Student: What is the target here, and what are we starting from? I have two sequences.
Target, small ribosomal subunit protein bS20 from bacteria: MARHKSTEKRDRQSQKKRLSNRSVKSKIRTLTKHVIEALEKGDTETARKALAGAVPAIDKAGGKGIFHKKTASRKVSRLVRKVTAVKT
Starting binder, a nanobody: QVQLQESGGGLVQAGGSLRLSCAASGRTSSLAAMGWFRQAPGKEREFVAAIVLKSGSTKYVDSVKGRFTISRDNSKNTVYLEMNSLKPEDTAVYYCGALVFYDGDATNQGFYAYWGQGTQVTVSS

The two are predicted to dock like this:
Amino acid sequence: MARHKSTEKRDRQSQKKRLSNRSVKSKIRTLTKHVIEALEKGDTETARKALAGAVPAIDKAGGKGIFHKKTASRKVSRLVRKVTAVKT
Amino acid sequence: QVQLQESGGGLVQAGGSLRLSCAASGRTSSLAAMGWFRQAPGKEREFVAAIVLKSGSTKYVDSVKGRFTISRDNSKNTVYLEMNSLKPEDTAVYYCGALVFYDGDATNQGFYAYWGQGTQVTVSS
């Protein structure tokens, strides 16, 4: 039996949102990895530039509900602390 | 999320004054410093001034020292740039930026996590 058109549209929109959320999480993972890799190389200038891109992305994902707001805040705080800690 | 909104730009004659404002909204407690950059047509964005939000410590590019004053009102999450003795060379789009931590260098635009949309300042000769 064929689905009602409004139900099919809602199903497609729900799937698109789930894929978009996974894409955002993957992007944040990549941005965070860039910060960590730069720190491991001792390249603090690159790490600070990468941090400047990662922080707004994590914050935006928290605002969209992809992460809980407290989780997004902790991710940002921990990442900033890692960059700050290598300044000796 | 943090949003920055500049205001106060406009047209002014050489020798005149303007006061720019940058209001921060959202998770402003994560901000360590705020600054102003400017971009003239055909030129790179350049540092103008910055203020460390907690301490009030300031930094200026040499070409604006004695003419521009950066200040903050933490109760309003706003920074100001008072621009006096304006010259035609000061003509640019002025951008507000924000740092999420400060380690003594506020001049590198690549370290700023958040930016406003810009406000035009035009100084006629």

Tutor: bS20 is a small protein of the bacterial ribosome, where it binds ribosomal RNA. The site is helical and mixed in character: charged E45, R48, K49, D59 and K60 lie close to small, greasy A52, V55 and P56. In the starting model the binder's long CDR3 covers most of it, with F101, D103, F111, A113 and Y114 among the contacts, while R27 in CDR1 forms a salt bridge with target D59. Binder residues are numbered straight along the chain, not by an antibody scheme.

Student: How is each substitution judged?

Tutor: Nothing here has been measured in a lab; the structures are computed, and each effect is read from how a structure prediction model scores the interface. Each variant is compared with the baseline, the best design so far.

Student: Let's begin with Y114→L, late in CDR3. Y114 packs against target P56 and hydrogen-bonds to D59. What happens?

Tutor: The variant is a far poorer predicted binder, so the baseline stays. The model no longer settles on a trustworthy placement, so there are no new contacts to read. Leucine is greasy but cannot hydrogen-bond through its side chain, and losing the link to D59 probably matters.

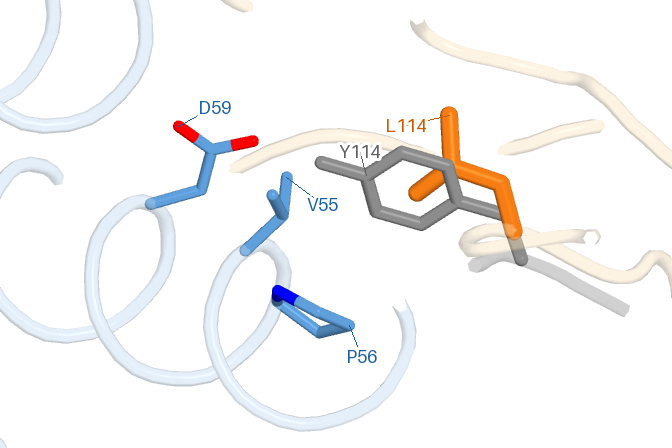
Y114→L in close-up, old side chain gray, new one orange, and target residues V55, P56 and D59 blue. Only one of the repeated predictions is pictured each time, with dashes for its possible hydrogen bonds; some don't hold up in repeat predictions, and the text doesn't count them.

Student: What about G110→R, also in CDR3? The glycine only grazes target R48, K49 and A52.

Tutor: It ranks worse by the model, and G110 is kept. R110 now lies against K49, which is also positively charged. Repulsion between the two is a likely reason.

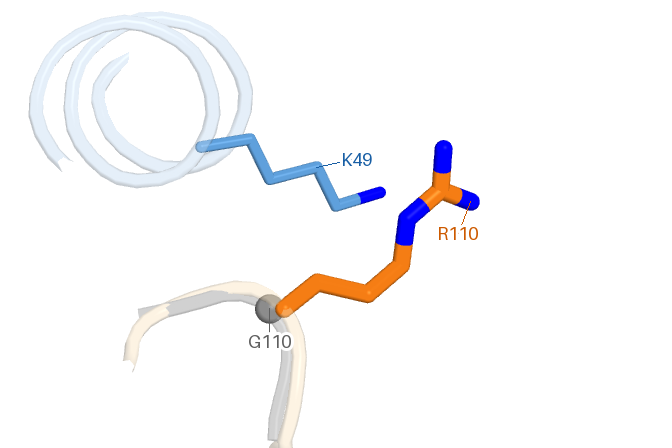
G110→R in close-up, with target residue K49.

Student: Next is F101→M, nearer the start of CDR3. F101 packs on target R48.

Tutor: Predicted binding is improved, and M101 joins the baseline. It still packs on R48 but also reaches L51, V83 and T84. Elsewhere, binder V100 gains packing on L51, and R27 gains a hydrogen bond to S73. Perhaps a slim, flexible side chain follows this mixed surface more easily than a rigid ring.

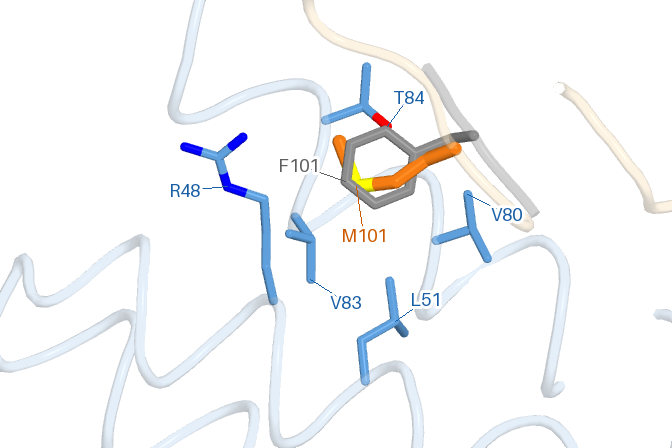
F101→M in close-up, with target residues R48, L51, V80, V83 and T84.

Student: Would methionine also suit position 111? In F111→M, the CDR3 phenylalanine being replaced packs on target E45, R48 and K49.

Tutor: By the model, this variant is far less likely to bind, and F111 remains. No dependable pose comes back, so the contacts can't be compared. Methionine is greasy too, which suggests that the aromatic ring itself counts here.

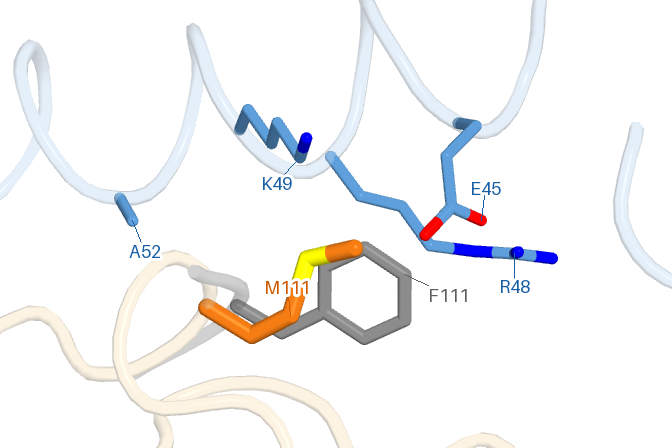
F111→M in close-up, with target residues E45, R48, K49 and A52.

Student: Moving to CDR1, S30→Y replaces a small serine that just brushes target D59. Does the extra size help?

Tutor: The variant ranks better, and Y30 is carried forward. The tyrosine packs on D59, S73 and V76, and the backbones of binder Q1 and V2 gain hydrogen bonds to D59. In exchange, R27 loses both its salt bridge with D59 and its hydrogen bond to S73. The larger aromatic surface plausibly outweighs those losses.

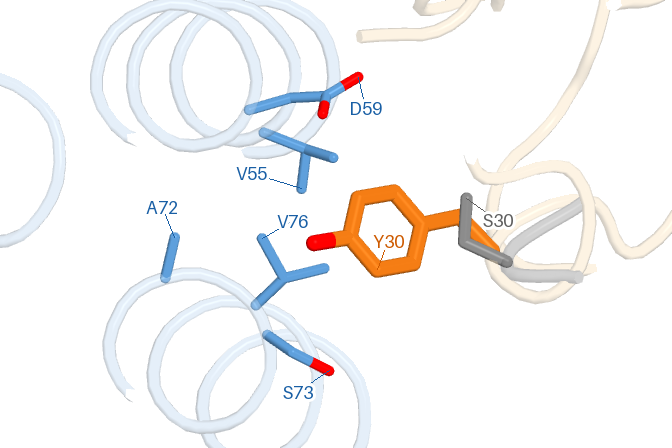
S30→Y in close-up, with target residues V55, D59, A72, S73 and V76.

Student: Back to 111, this time with F111→Y. The phenylalanine still packs on E45, R48 and K49.

Tutor: Predicted binding is essentially unchanged, so the baseline keeps F111. Y111 packs on the same three target residues. The ring is preserved, and the added hydroxyl appears to bring neither gain nor harm.

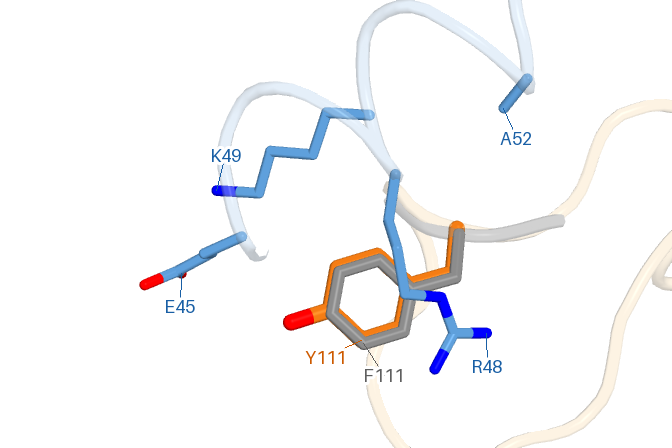
F111→Y in close-up, with target residues E45, R48, K49 and A52.

Student: And its neighbor, Y112→L? Y112 makes only light contact with target A52.

Tutor: Despite that light contact, the substitution is predicted to impair binding severely, and Y112 stays. The model finds no placement it trusts. The contacts don't explain why.

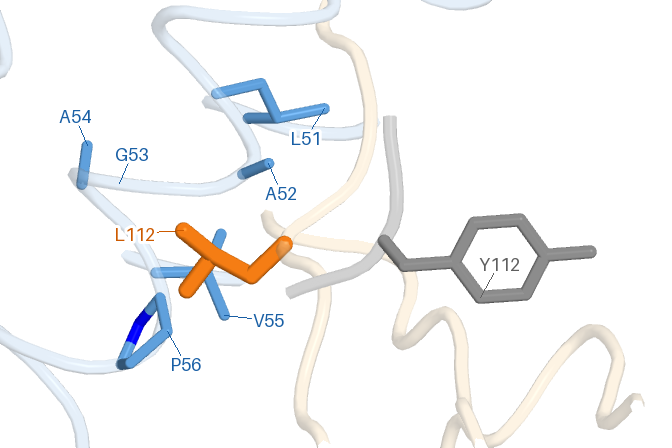
Y112→L in close-up, laid onto the earlier design's pose, with target residues L51, A52, G53, A54, V55 and P56.

Student: D103→E keeps the negative charge in CDR3. D103 forms a salt bridge with target R48. Does one more carbon matter?

Tutor: The variant ranks about level with the baseline, which keeps D103. Yet the contacts do shift: E103 only skims R48 and T84, the salt bridge is gone, and M101 no longer packs on R48. Why this costs nothing in the prediction isn't clear from the contacts.

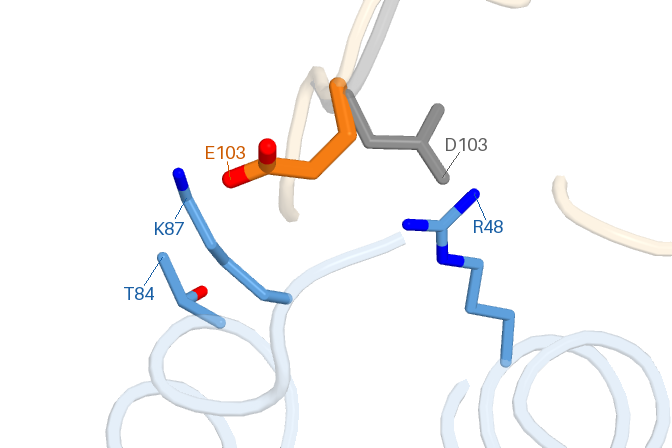
D103→E in close-up, with target residues R48, T84 and K87.

Student: Now F111→G, which removes the whole side chain that packs on E45, R48 and K49.

Tutor: It is a much poorer predicted binder, and F111 is retained. Again the model gives no reliable pose. Glycine has no side chain to cover those three target residues, which probably accounts for much of the drop.

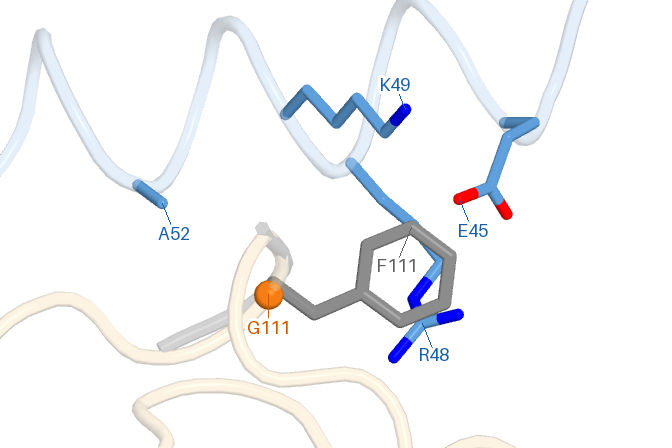
F111→G in close-up, with target residues E45, R48, K49 and A52.

Student: Position 114 again, with Y114→H. Histidine is also a ring and can hydrogen-bond. Can it stand in for a tyrosine that packs on P56 and bonds to D59?

Tutor: The variant is less likely to bind, by the model, so Y114 stays. H114 still packs on P56 but loses the hydrogen bond to D59. Nearby contacts rearrange as well: Y30 trades D59 and S73 for V55, M101 lets go of T84, and R27 picks up S73. The lost bond to D59 may be the main cost.

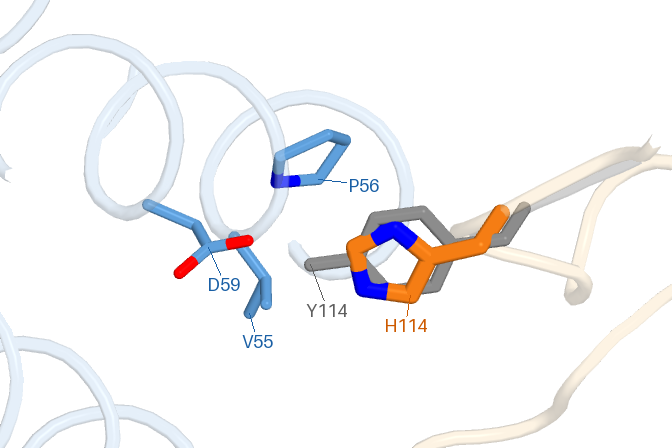
Y114→H in close-up, with target residues V55, P56 and D59.

Student: What of R27→Q in CDR1? Since Y30 came in, R27 only touches target K69 and S73 lightly.

Tutor: Predicted binding is improved, and Q27 enters the baseline. Q27 makes only slight contact itself, with D59 and K69, so the gain doesn't come from new packing. One plausible reason is that the neutral glutamine takes a positive charge away from K69.

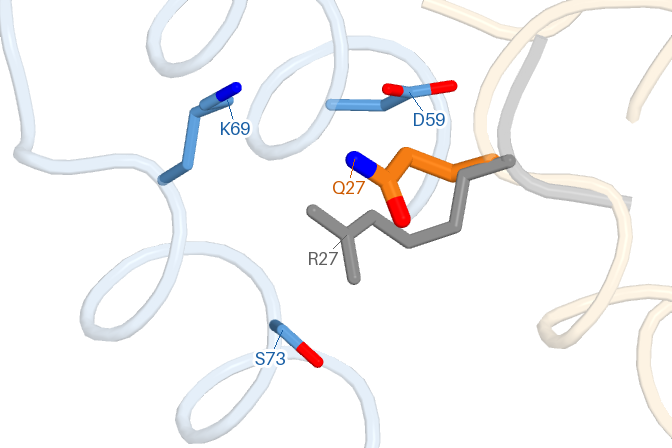
R27→Q in close-up, with target residues D59, K69 and S73.

Student: Y102→F strips a hydroxyl from a CDR3 residue that has no steady contact with the target.

Tutor: The model sees no real difference, and Y102 is kept. F102 has no steady target contact either, so the hydroxyl was probably doing little at this interface.

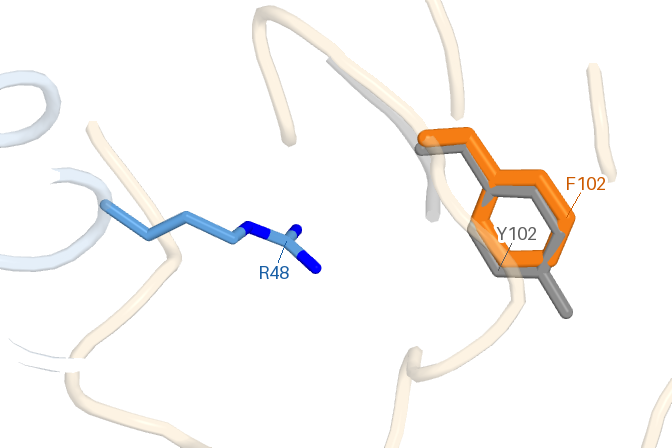
Y102→F in close-up, with target residue R48.

Student: Then Y114→E. Y114 still packs on P56 and hydrogen-bonds to D59; glutamate would put a negative charge there.

Tutor: This one ranks far worse, and the tyrosine stays. E114 keeps some packing on P56 but has no hydrogen bond to D59. Two negative charges close together likely repel each other.

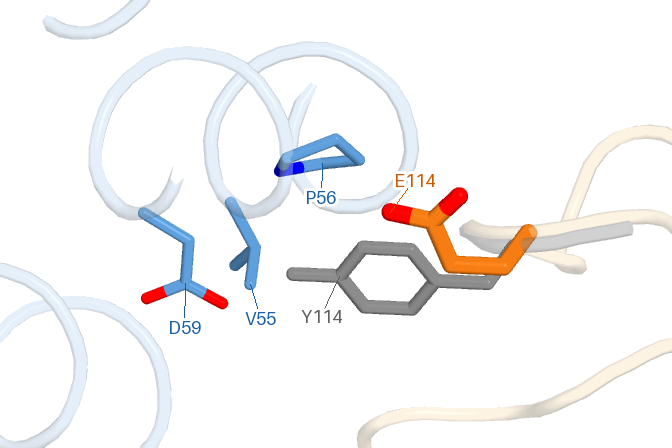
Y114→E in close-up, with target residues V55, P56 and D59.

Student: Y30→S would restore the starting serine in CDR1, now that Q27 is in place. Y30 packs on D59, S73 and V76.

Tutor: The substitution is predicted to impair binding strongly, so Y30 stays. S30 has no steady contact with the target, and the V2 backbone loses its hydrogen bond to D59. Serine is probably too small to cover this patch.

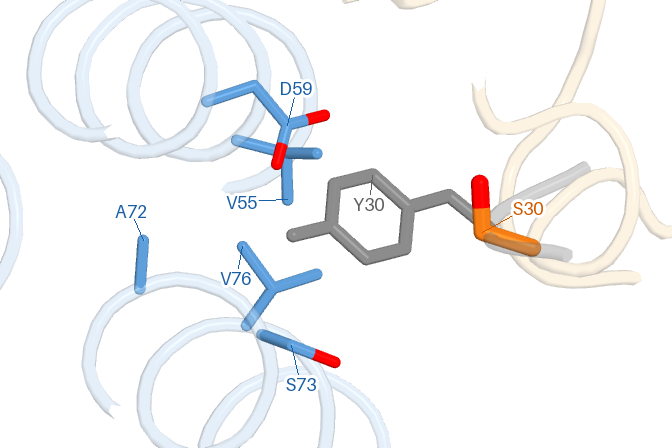
Y30→S in close-up, with target residues V55, D59, A72, S73 and V76.

Student: How about a larger greasy residue in CDR3, A113→L? A113 packs on target A52 and P56.

Tutor: Predicted binding is sharply reduced, and A113 remains. No pose can be relied on. The likely reason is size: leucine may be too bulky for a spot that alanine fills.

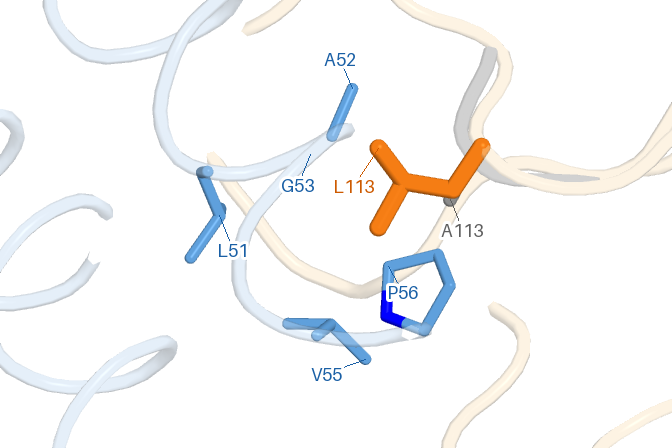
A113→L in close-up, laid onto the earlier design's pose, with target residues L51, A52, G53, V55 and P56.

Student: F111→Y comes up again, now alongside Q27. F111 has the same contacts as before: E45, R48 and K49.

Tutor: The two rank about equally, and F111 is kept. Y111 again packs on all three target residues, consistent with either aromatic ring serving here.

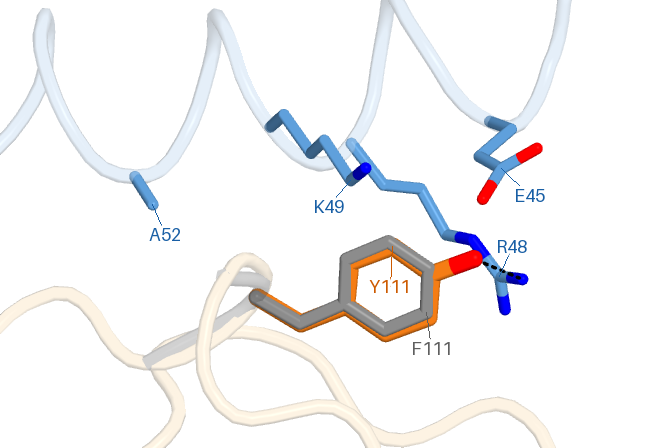
F111→Y in close-up on the baseline carrying Q27, with target residues E45, R48, K49 and A52.

Student: And M101→Q? M101 packs on R48, L51, V83 and T84, and glutamine is similarly long but polar.

Tutor: The outcome is a near tie, so M101 stays. Q101 hydrogen-bonds to R48 and packs on L51 and V80. On a surface this mixed, a polar contact may make up for the lost greasy ones.

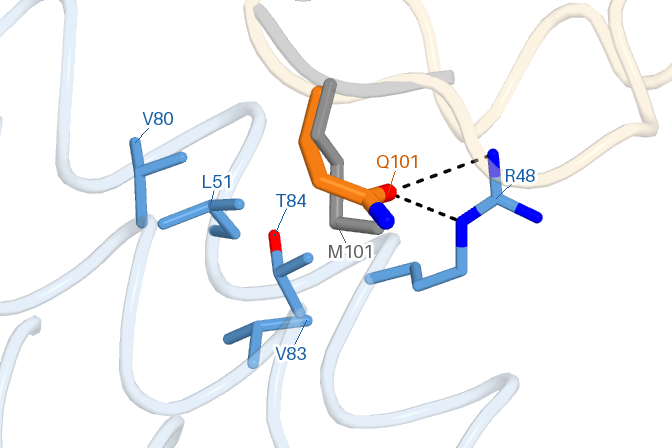
M101→Q in close-up, with target residues R48, L51, V80, V83 and T84.

Student: So which design comes out best overall?

Tutor: The baseline as it now stands, with R27→Q/S30→Y/F101→M. It ranks far better than the start, by the model.
Best design: QVQLQESGGGLVQAGGSLRLSCAASGQTSYLAAMGWFRQAPGKEREFVAAIVLKSGSTKYVDSVKGRFTISRDNSKNTVYLEMNSLKPEDTAVYYCGALVMYDGDATNQGFYAYWGQGTQVTVSS

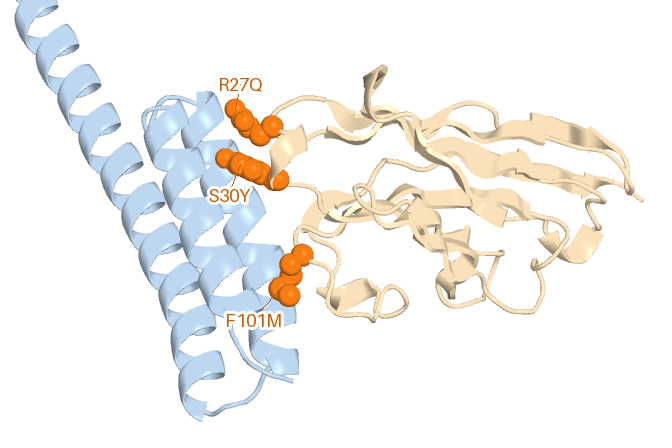
The whole predicted complex, target pale blue and binder pale orange, with the side chains that differ from the start as orange spheres.

Student: What does this target want from a binder, then?

Tutor: The predictions favor an aromatic ring at 111 over E45, R48 and K49; phenylalanine and tyrosine do equally well, while methionine and glycine fail badly. They favor tyrosine at 114, packing on P56 and hydrogen-bonding to D59; leucine, histidine and glutamate all lose out, glutamate perhaps through its charge. At 30, tyrosine beats serine in both directions, covering D59, S73 and V76. At 101, a slim, flexible side chain suits the patch from R48 to T84, and methionine and glutamine rank alike.

Small is favored at 113, beside A52 and P56. Added positive charge looks unwise near K49, and probably near K69, though each rests on one substitution. Position 103 tolerates aspartate or glutamate, so its salt bridge with R48 may not be essential. Y112 is best left alone, for reasons the contacts don't show. Whether any of these designs truly binds remains to be tested.